The target is the DUF397 domain-containing protein from Nocardia nova.

Target sequence: MSDMQKVDVSVWFKSTFSDHGNACVEVRICDHEVLVRDSKYVGDVAAQPMIAVRASRWHEFLETVAGRGAGGKDGLPLIDYRNDGSVSLSAGTVTLTYTRPEWDAFRDGIEHNEFDSVPSAA

Starting binder sequence: NLNFAGLSLAQALQIRLLRRNFRRRMRYLRRRGRRKGIPPAELRAMQRRERAYFREQLREVAAQ

Every structure and outcome described here comes from a model's prediction, and none has been measured in an experiment.

What happens when the starting binder takes F22->H in its first helix and A52->E in its second?

Prediction: The mutant is predicted to bind better and becomes the incumbent, the design that later mutants build on and are compared with. Neither position touches the target consistently before or after, so the contacts do not explain the gain.

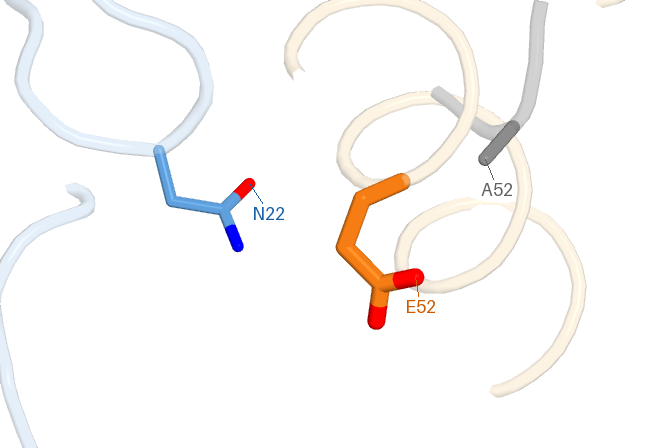
Binder A52->E near target N22, with the old side chain in gray, the new one in orange and the target's residues in blue. Only one of the repeated predictions is pictured each time, with dashes for its possible hydrogen bonds; a bond that most other predictions lack is treated as absent in the text.

How does the incumbent respond to L17->F and E52->Q?

Prediction: The pair is predicted to destabilize the complex and is dropped. Binder L17 rests against target V11, and the larger phenylalanine also reaches target F13. Position 52 still has no lasting contact. The ring may fit poorly despite its reach, or the lost charge at 52 may matter.

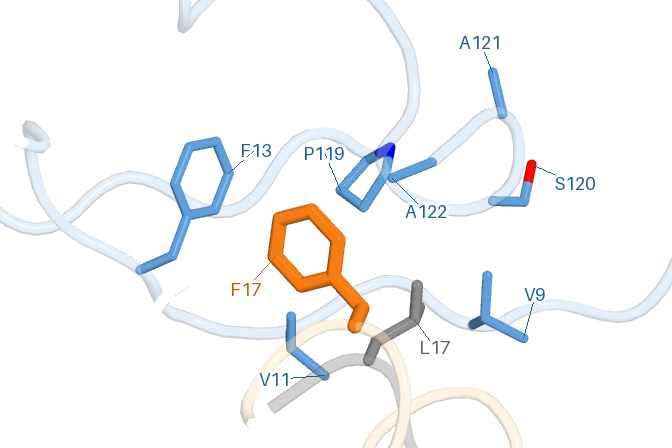
Binder L17->F with target V9, V11 and F13.

What does Y53->W do in the binder's second helix?

Prediction: This mutant is predicted to bind worse. Binder Y53 lies against target K14 and E26 and hydrogen-bonds to E26. Tryptophan keeps these contacts and spreads onto target W12, F13 and H20, but binder Q57 trades its hydrogen bond to the backbone of target W12 for one to target R37. The bulkier ring may be pushing its neighbor off a useful partner.

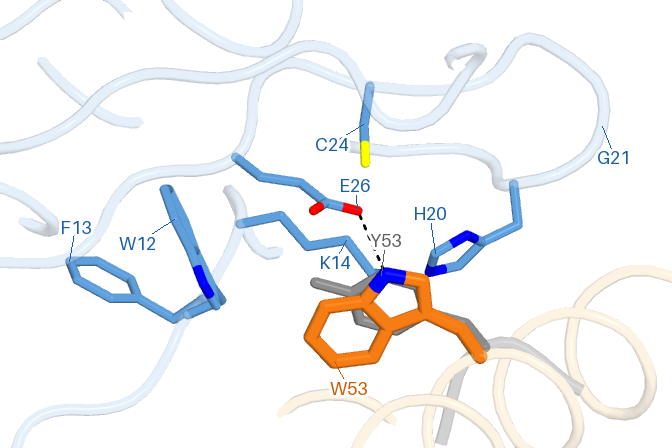
Binder Y53->W with target W12, F13, K14, H20 and E26.

What about L17->P together with R49->M?

Prediction: The mutations are predicted to destabilize the complex severely. In the incumbent, binder L17 meets target V11 and binder R49 grazes target D19 and G21, but the mutant cannot be placed reliably. Proline within a helix removes a backbone hydrogen bond and is the likelier cause, though it is not tested alone.

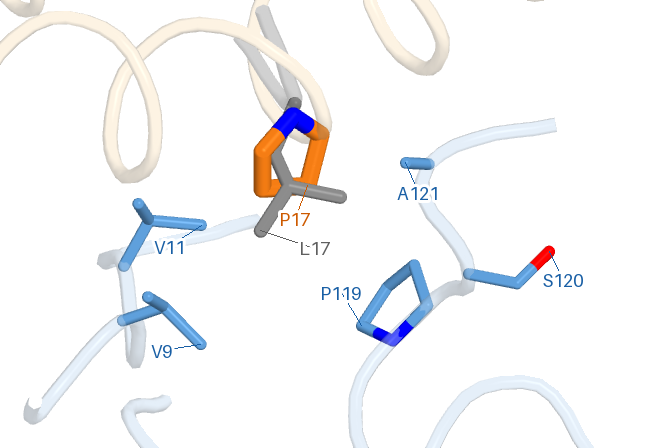
Binder L17->P, overlaid on the earlier design's pose, with target V9 and V11.

How does the binder fare with E50->V?

Prediction: It is predicted to bind far worse, with no dependable placement on the target. Binder E50 only brushes target K14 in the incumbent, but forms a salt bridge with it in the starting design. Valine cannot offset the lysine's charge and suits helices less well, and either could contribute.

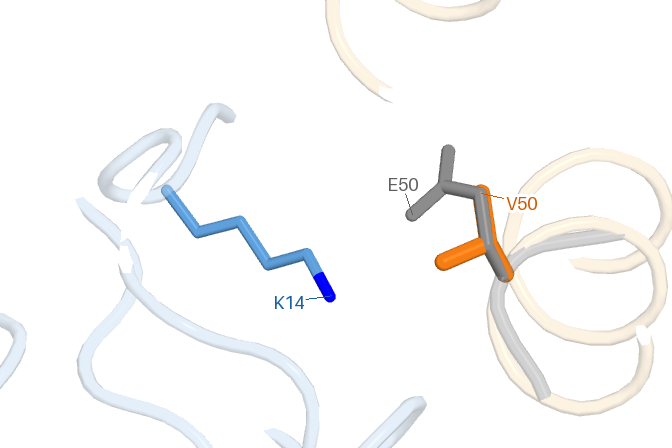
Binder E50->V, overlaid on the earlier design's pose, with target K14.

What follows from Y53->N?

Prediction: The change is predicted to destabilize the complex greatly, and the binder's position becomes uncertain. Asparagine can form hydrogen bonds, but it is probably too short to lie along target K14 and reach target E26 as tyrosine does.

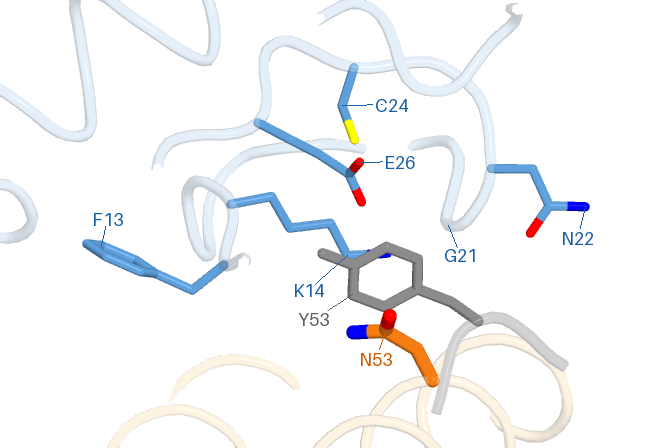
Binder Y53->N with target F13, K14 and E26.

What is the effect of L17->G with R49->Y?

Prediction: The mutant is predicted to bind worse. Glycine gives up the contact with target V11 and only skims target P119 and S120. Binder Y49 settles against target G21, which arginine only grazed. The lost hydrophobic contact and glycine's flexibility may outweigh that, although the tyrosine could also be at fault.

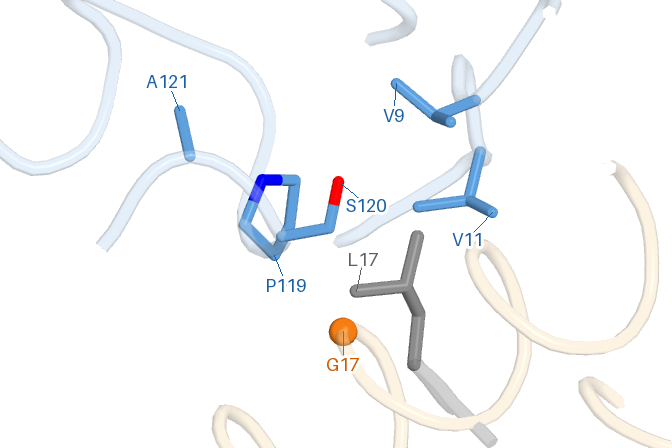
Binder L17->G with target V9, V11, P119 and S120.

What does R25->N do in the binder's first helix?

Prediction: It is predicted to stabilize the complex, and this mutant becomes the incumbent. Binder R25 leans on target T16, whereas asparagine only brushes target K14 and T16. Elsewhere, binder R32 gains a hydrogen bond to the backbone of T16, and binder R24 meets target P119. In the starting design R25 sits close to the likewise positive K14, so relief of repulsion is a plausible reason.

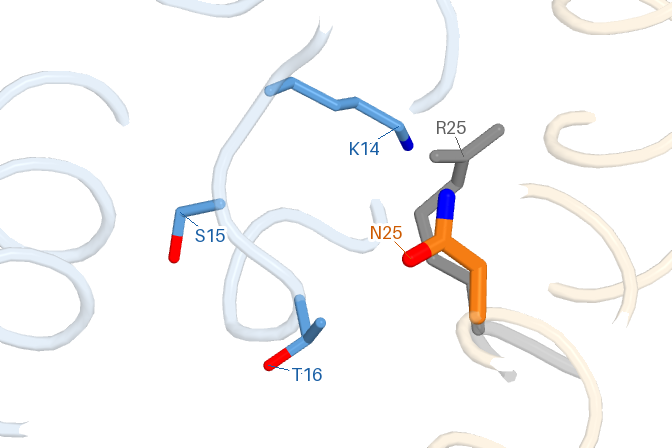
Binder R25->N with target K14, S15 and T16.

How do A10->V and Y28->A affect the new incumbent?

Prediction: The mutant is predicted to bind better, and both mutations are carried forward. Binder V10 lightly touches target V7 and V9, where alanine had no lasting contact. Binder A28 keeps the tyrosine's contact with target T16 but loses target F17, while binder R20 and R24 leave target A121 and P119. The ring at 28 appears dispensable, but the contacts do not show which mutation brings the gain.

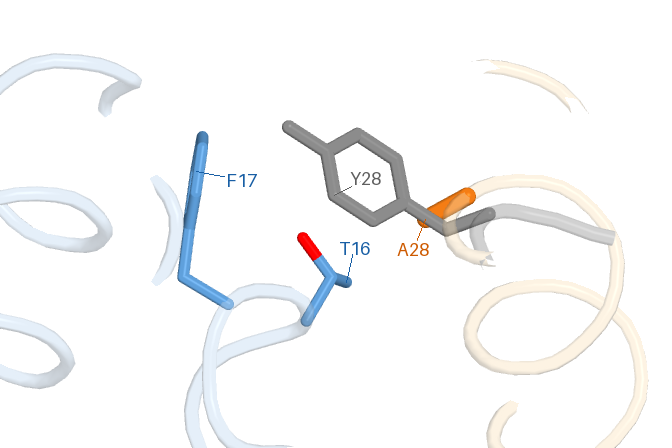
Binder Y28->A with target T16 and F17.

What happens with Q14->N and R20->I?

Prediction: Together they are predicted to destabilize the complex. Binder Q14 lies against target V9 and V11 and hydrogen-bonds to the backbone of target S10. The shorter asparagine keeps that bond and V11 but loses V9. Binder I20 picks up target S120 and A121, where arginine had no regular partner, and binder R49 leaves target H20. Glutamine's extra length may matter, though the paired change leaves this open.

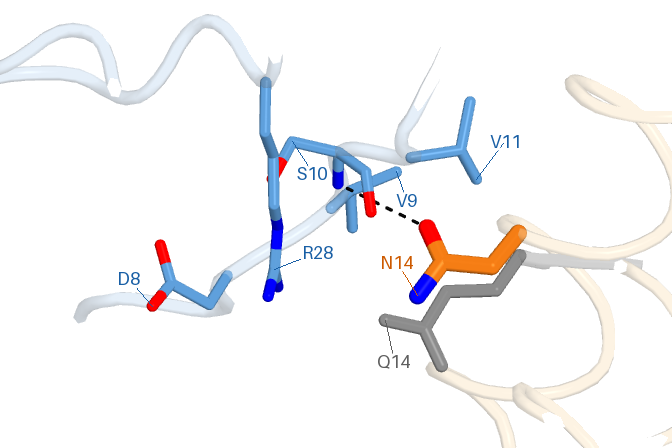
Binder Q14->N with target V9, S10 and V11.

And with Q14->L and R32->I?

Prediction: This mutant is predicted to bind much worse, and no trustworthy arrangement of the complex emerges. In the incumbent, binder Q14 bonds to the backbone of target S10, while binder R32 bonds to the backbone and side chain of target T16 and rests on target F17. Neither new side chain can form hydrogen bonds, so the first helix probably loses its polar anchors.

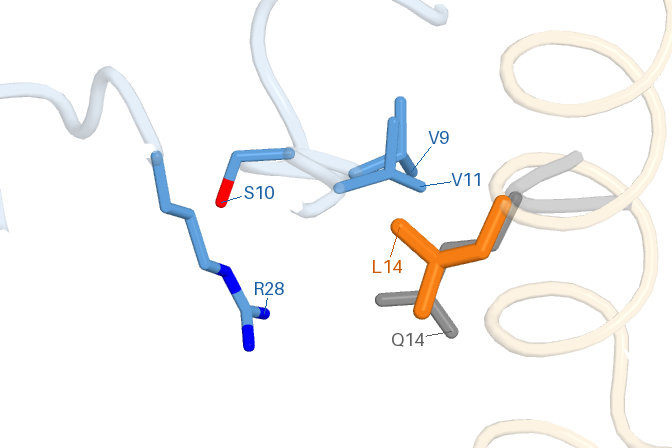
Binder Q14->L, overlaid on the earlier design's pose, with target V9, S10 and V11.

What does L9->P do?

Prediction: The mutant is predicted to bind about as well as the incumbent and is not kept. Neither leucine nor proline has a lasting contact with the target. Position 9 lies near the start of the binder's first helix, where proline is generally easier to accommodate than at a site like 17.

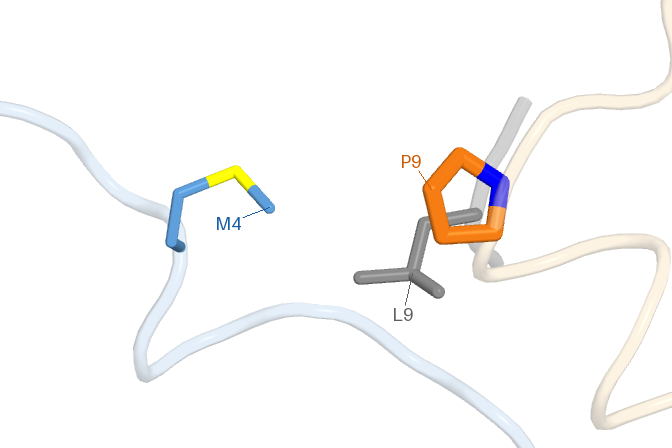
Binder L9->P with target M4.

How does the pairing of A41->G and Y53->D turn out?

Prediction: It is predicted to bind worse. Binder position 41 stays out of contact. Binder D53 forms a salt bridge with target K14 but loses the ring's packing and the hydrogen bond to target E26. Binder V10 gains contact with target V9, and binder N25 and L29 with target H20. The charge pair seems an incomplete substitute for tyrosine, though glycine may also loosen the second helix.

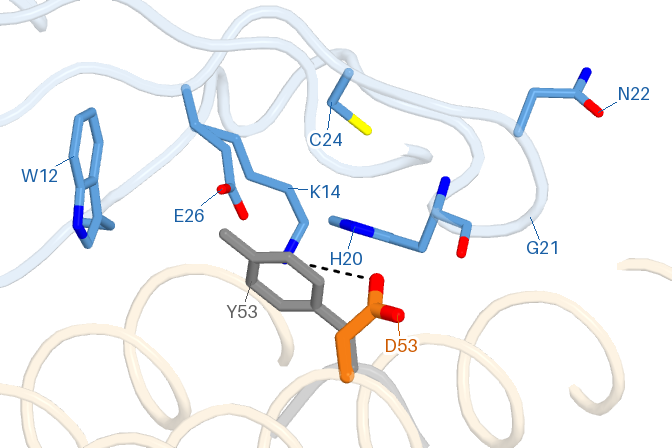
Binder Y53->D with target K14, H20 and E26.

What comes of L13->M and E60->K?

Prediction: These mutations are predicted to destabilize the complex. Binder M13 keeps leucine's contact with target V9 and adds target M4. At binder position 60, a salt bridge with target R37 gives way to a positive charge beside that arginine. Repulsion is the more obvious explanation, but the methionine cannot be excluded.

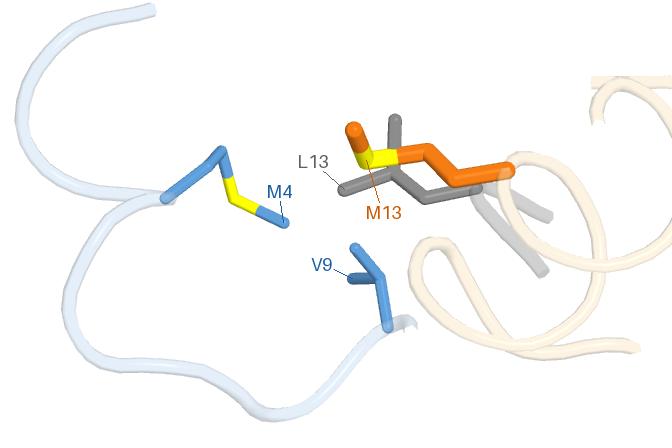
Binder L13->M with target M4 and V9.

What if the binder takes L17->E and E60->M?

Prediction: Predicted binding is roughly unchanged, and the incumbent stays. Binder E17 keeps target V11 but loses target V9, while binder M60 gives up the bridge to target R37 and just brushes target V45. Binder N25 takes over from A28 against target T16, and binder M46 and R49 leave target D19 and H20. Unless the changes offset each other, neither leucine at 17 nor the bridge at 60 is essential.

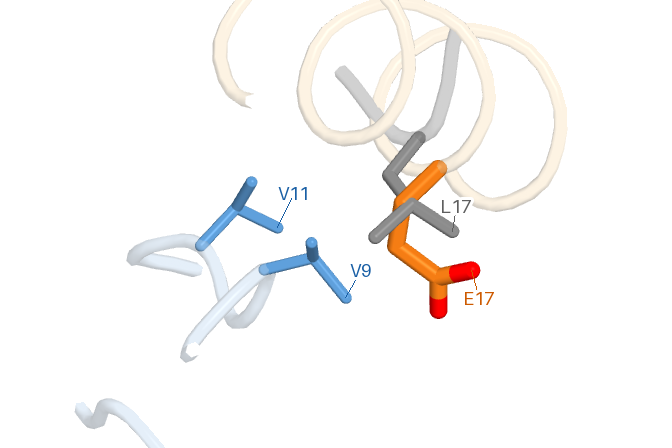
Binder L17->E with target V9 and V11.

How does the complex respond to A28->Y and E50->K?

Prediction: The mutant is predicted to bind far worse. Binder Y28 touches target T16, as alanine does. Binder K50 loses the salt bridge with target K14, instead pairing with target D19 and bonding to the backbone of T16. Restoring tyrosine may cost something, but the large drop echoes E50->V and suggests that an acid facing K14 is important.

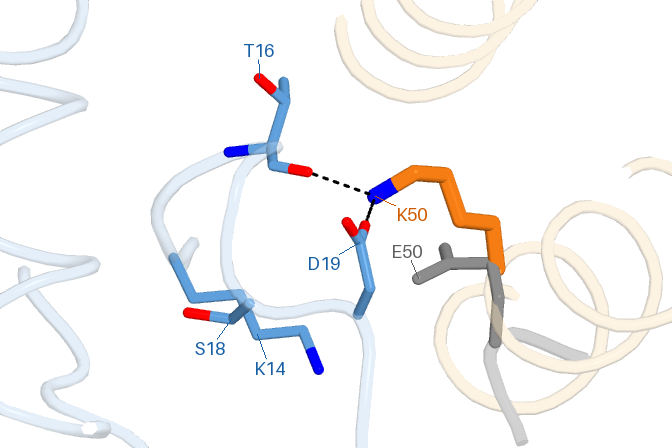
Binder E50->K with target K14, T16 and D19.

What do R32->Q and E60->D do?

Prediction: They are predicted to destabilize the complex and are dropped. Binder Q32 still bonds to the backbone of target T16, but loses that residue's side chain and target F17. The shorter D60 no longer reaches target R37. Binder V10 and R20 gain contacts with target V9 and P119, respectively. Since an earlier mutant tolerates losing the bridge at 60, the change at 32 may matter more.

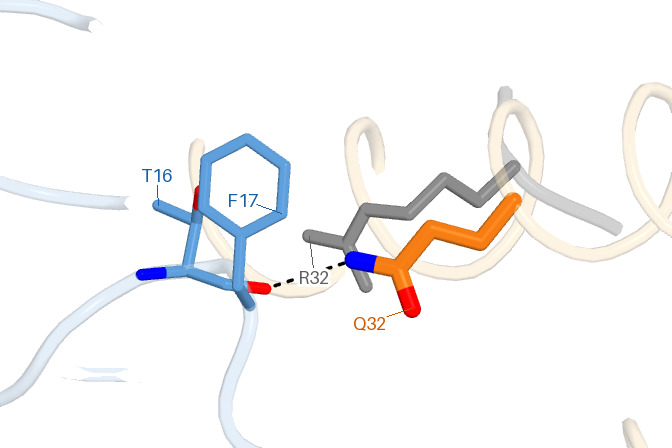
Binder R32->Q with target T16 and F17.

Which design comes out best overall?

Prediction: The incumbent carrying A10->V, F22->H, R25->N, Y28->A and A52->E is predicted to bind far better than the starting design, and its interface is modelled with confidence.

Final binder sequence: NLNFAGLSLVQALQIRLLRRNHRRNMRALRRRGRRKGIPPAELRAMQRREREYFREQLREVAAQ

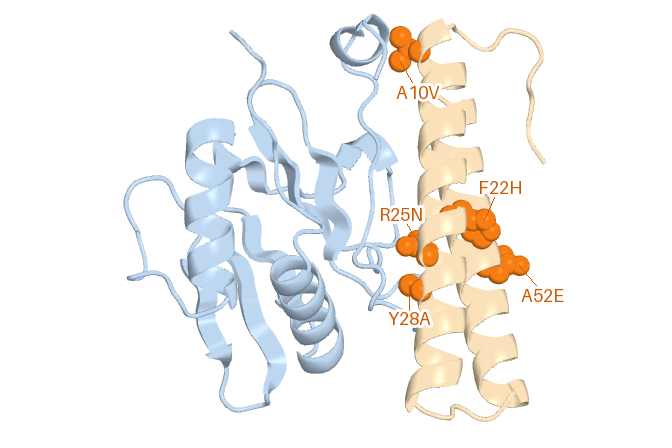
The whole final complex, with the target in pale blue, the binder in pale orange and the side chains that differ from the start as orange spheres.

What does this target want from a binder?

The predictions favor two helices lying along the target's loop residues from V9 to H20. The clearest preferences are around target K14: glutamate at binder position 50 to pair with its charge, tyrosine at 53 to lie against it and hydrogen-bond to target E26, and neutral asparagine rather than arginine at 25. Nearby, binder Q57 bonds to the backbone of target W12, and binder M46 and R49 meet target D19, with R49 also touching target H20.

On the first helix, binder L13, L17 and L18 cover the hydrophobic patch at target V9 and V11. Paired mutations suggest keeping long side chains that can hydrogen-bond at 14 and 32, with glutamine reaching the backbone of target S10 and arginine engaging target T16 and F17. Alanine suffices at binder position 28, and the salt bridge from binder E60 to target R37 appears optional.

The predictions disfavor replacing E50 with valine or lysine, or Y53 with a larger ring or a short polar residue. With less certainty, they also argue against proline or glycine at binder position 17 and a positive charge at 60. Touching more of the target, as tryptophan does at 53, does not in itself improve predicted binding.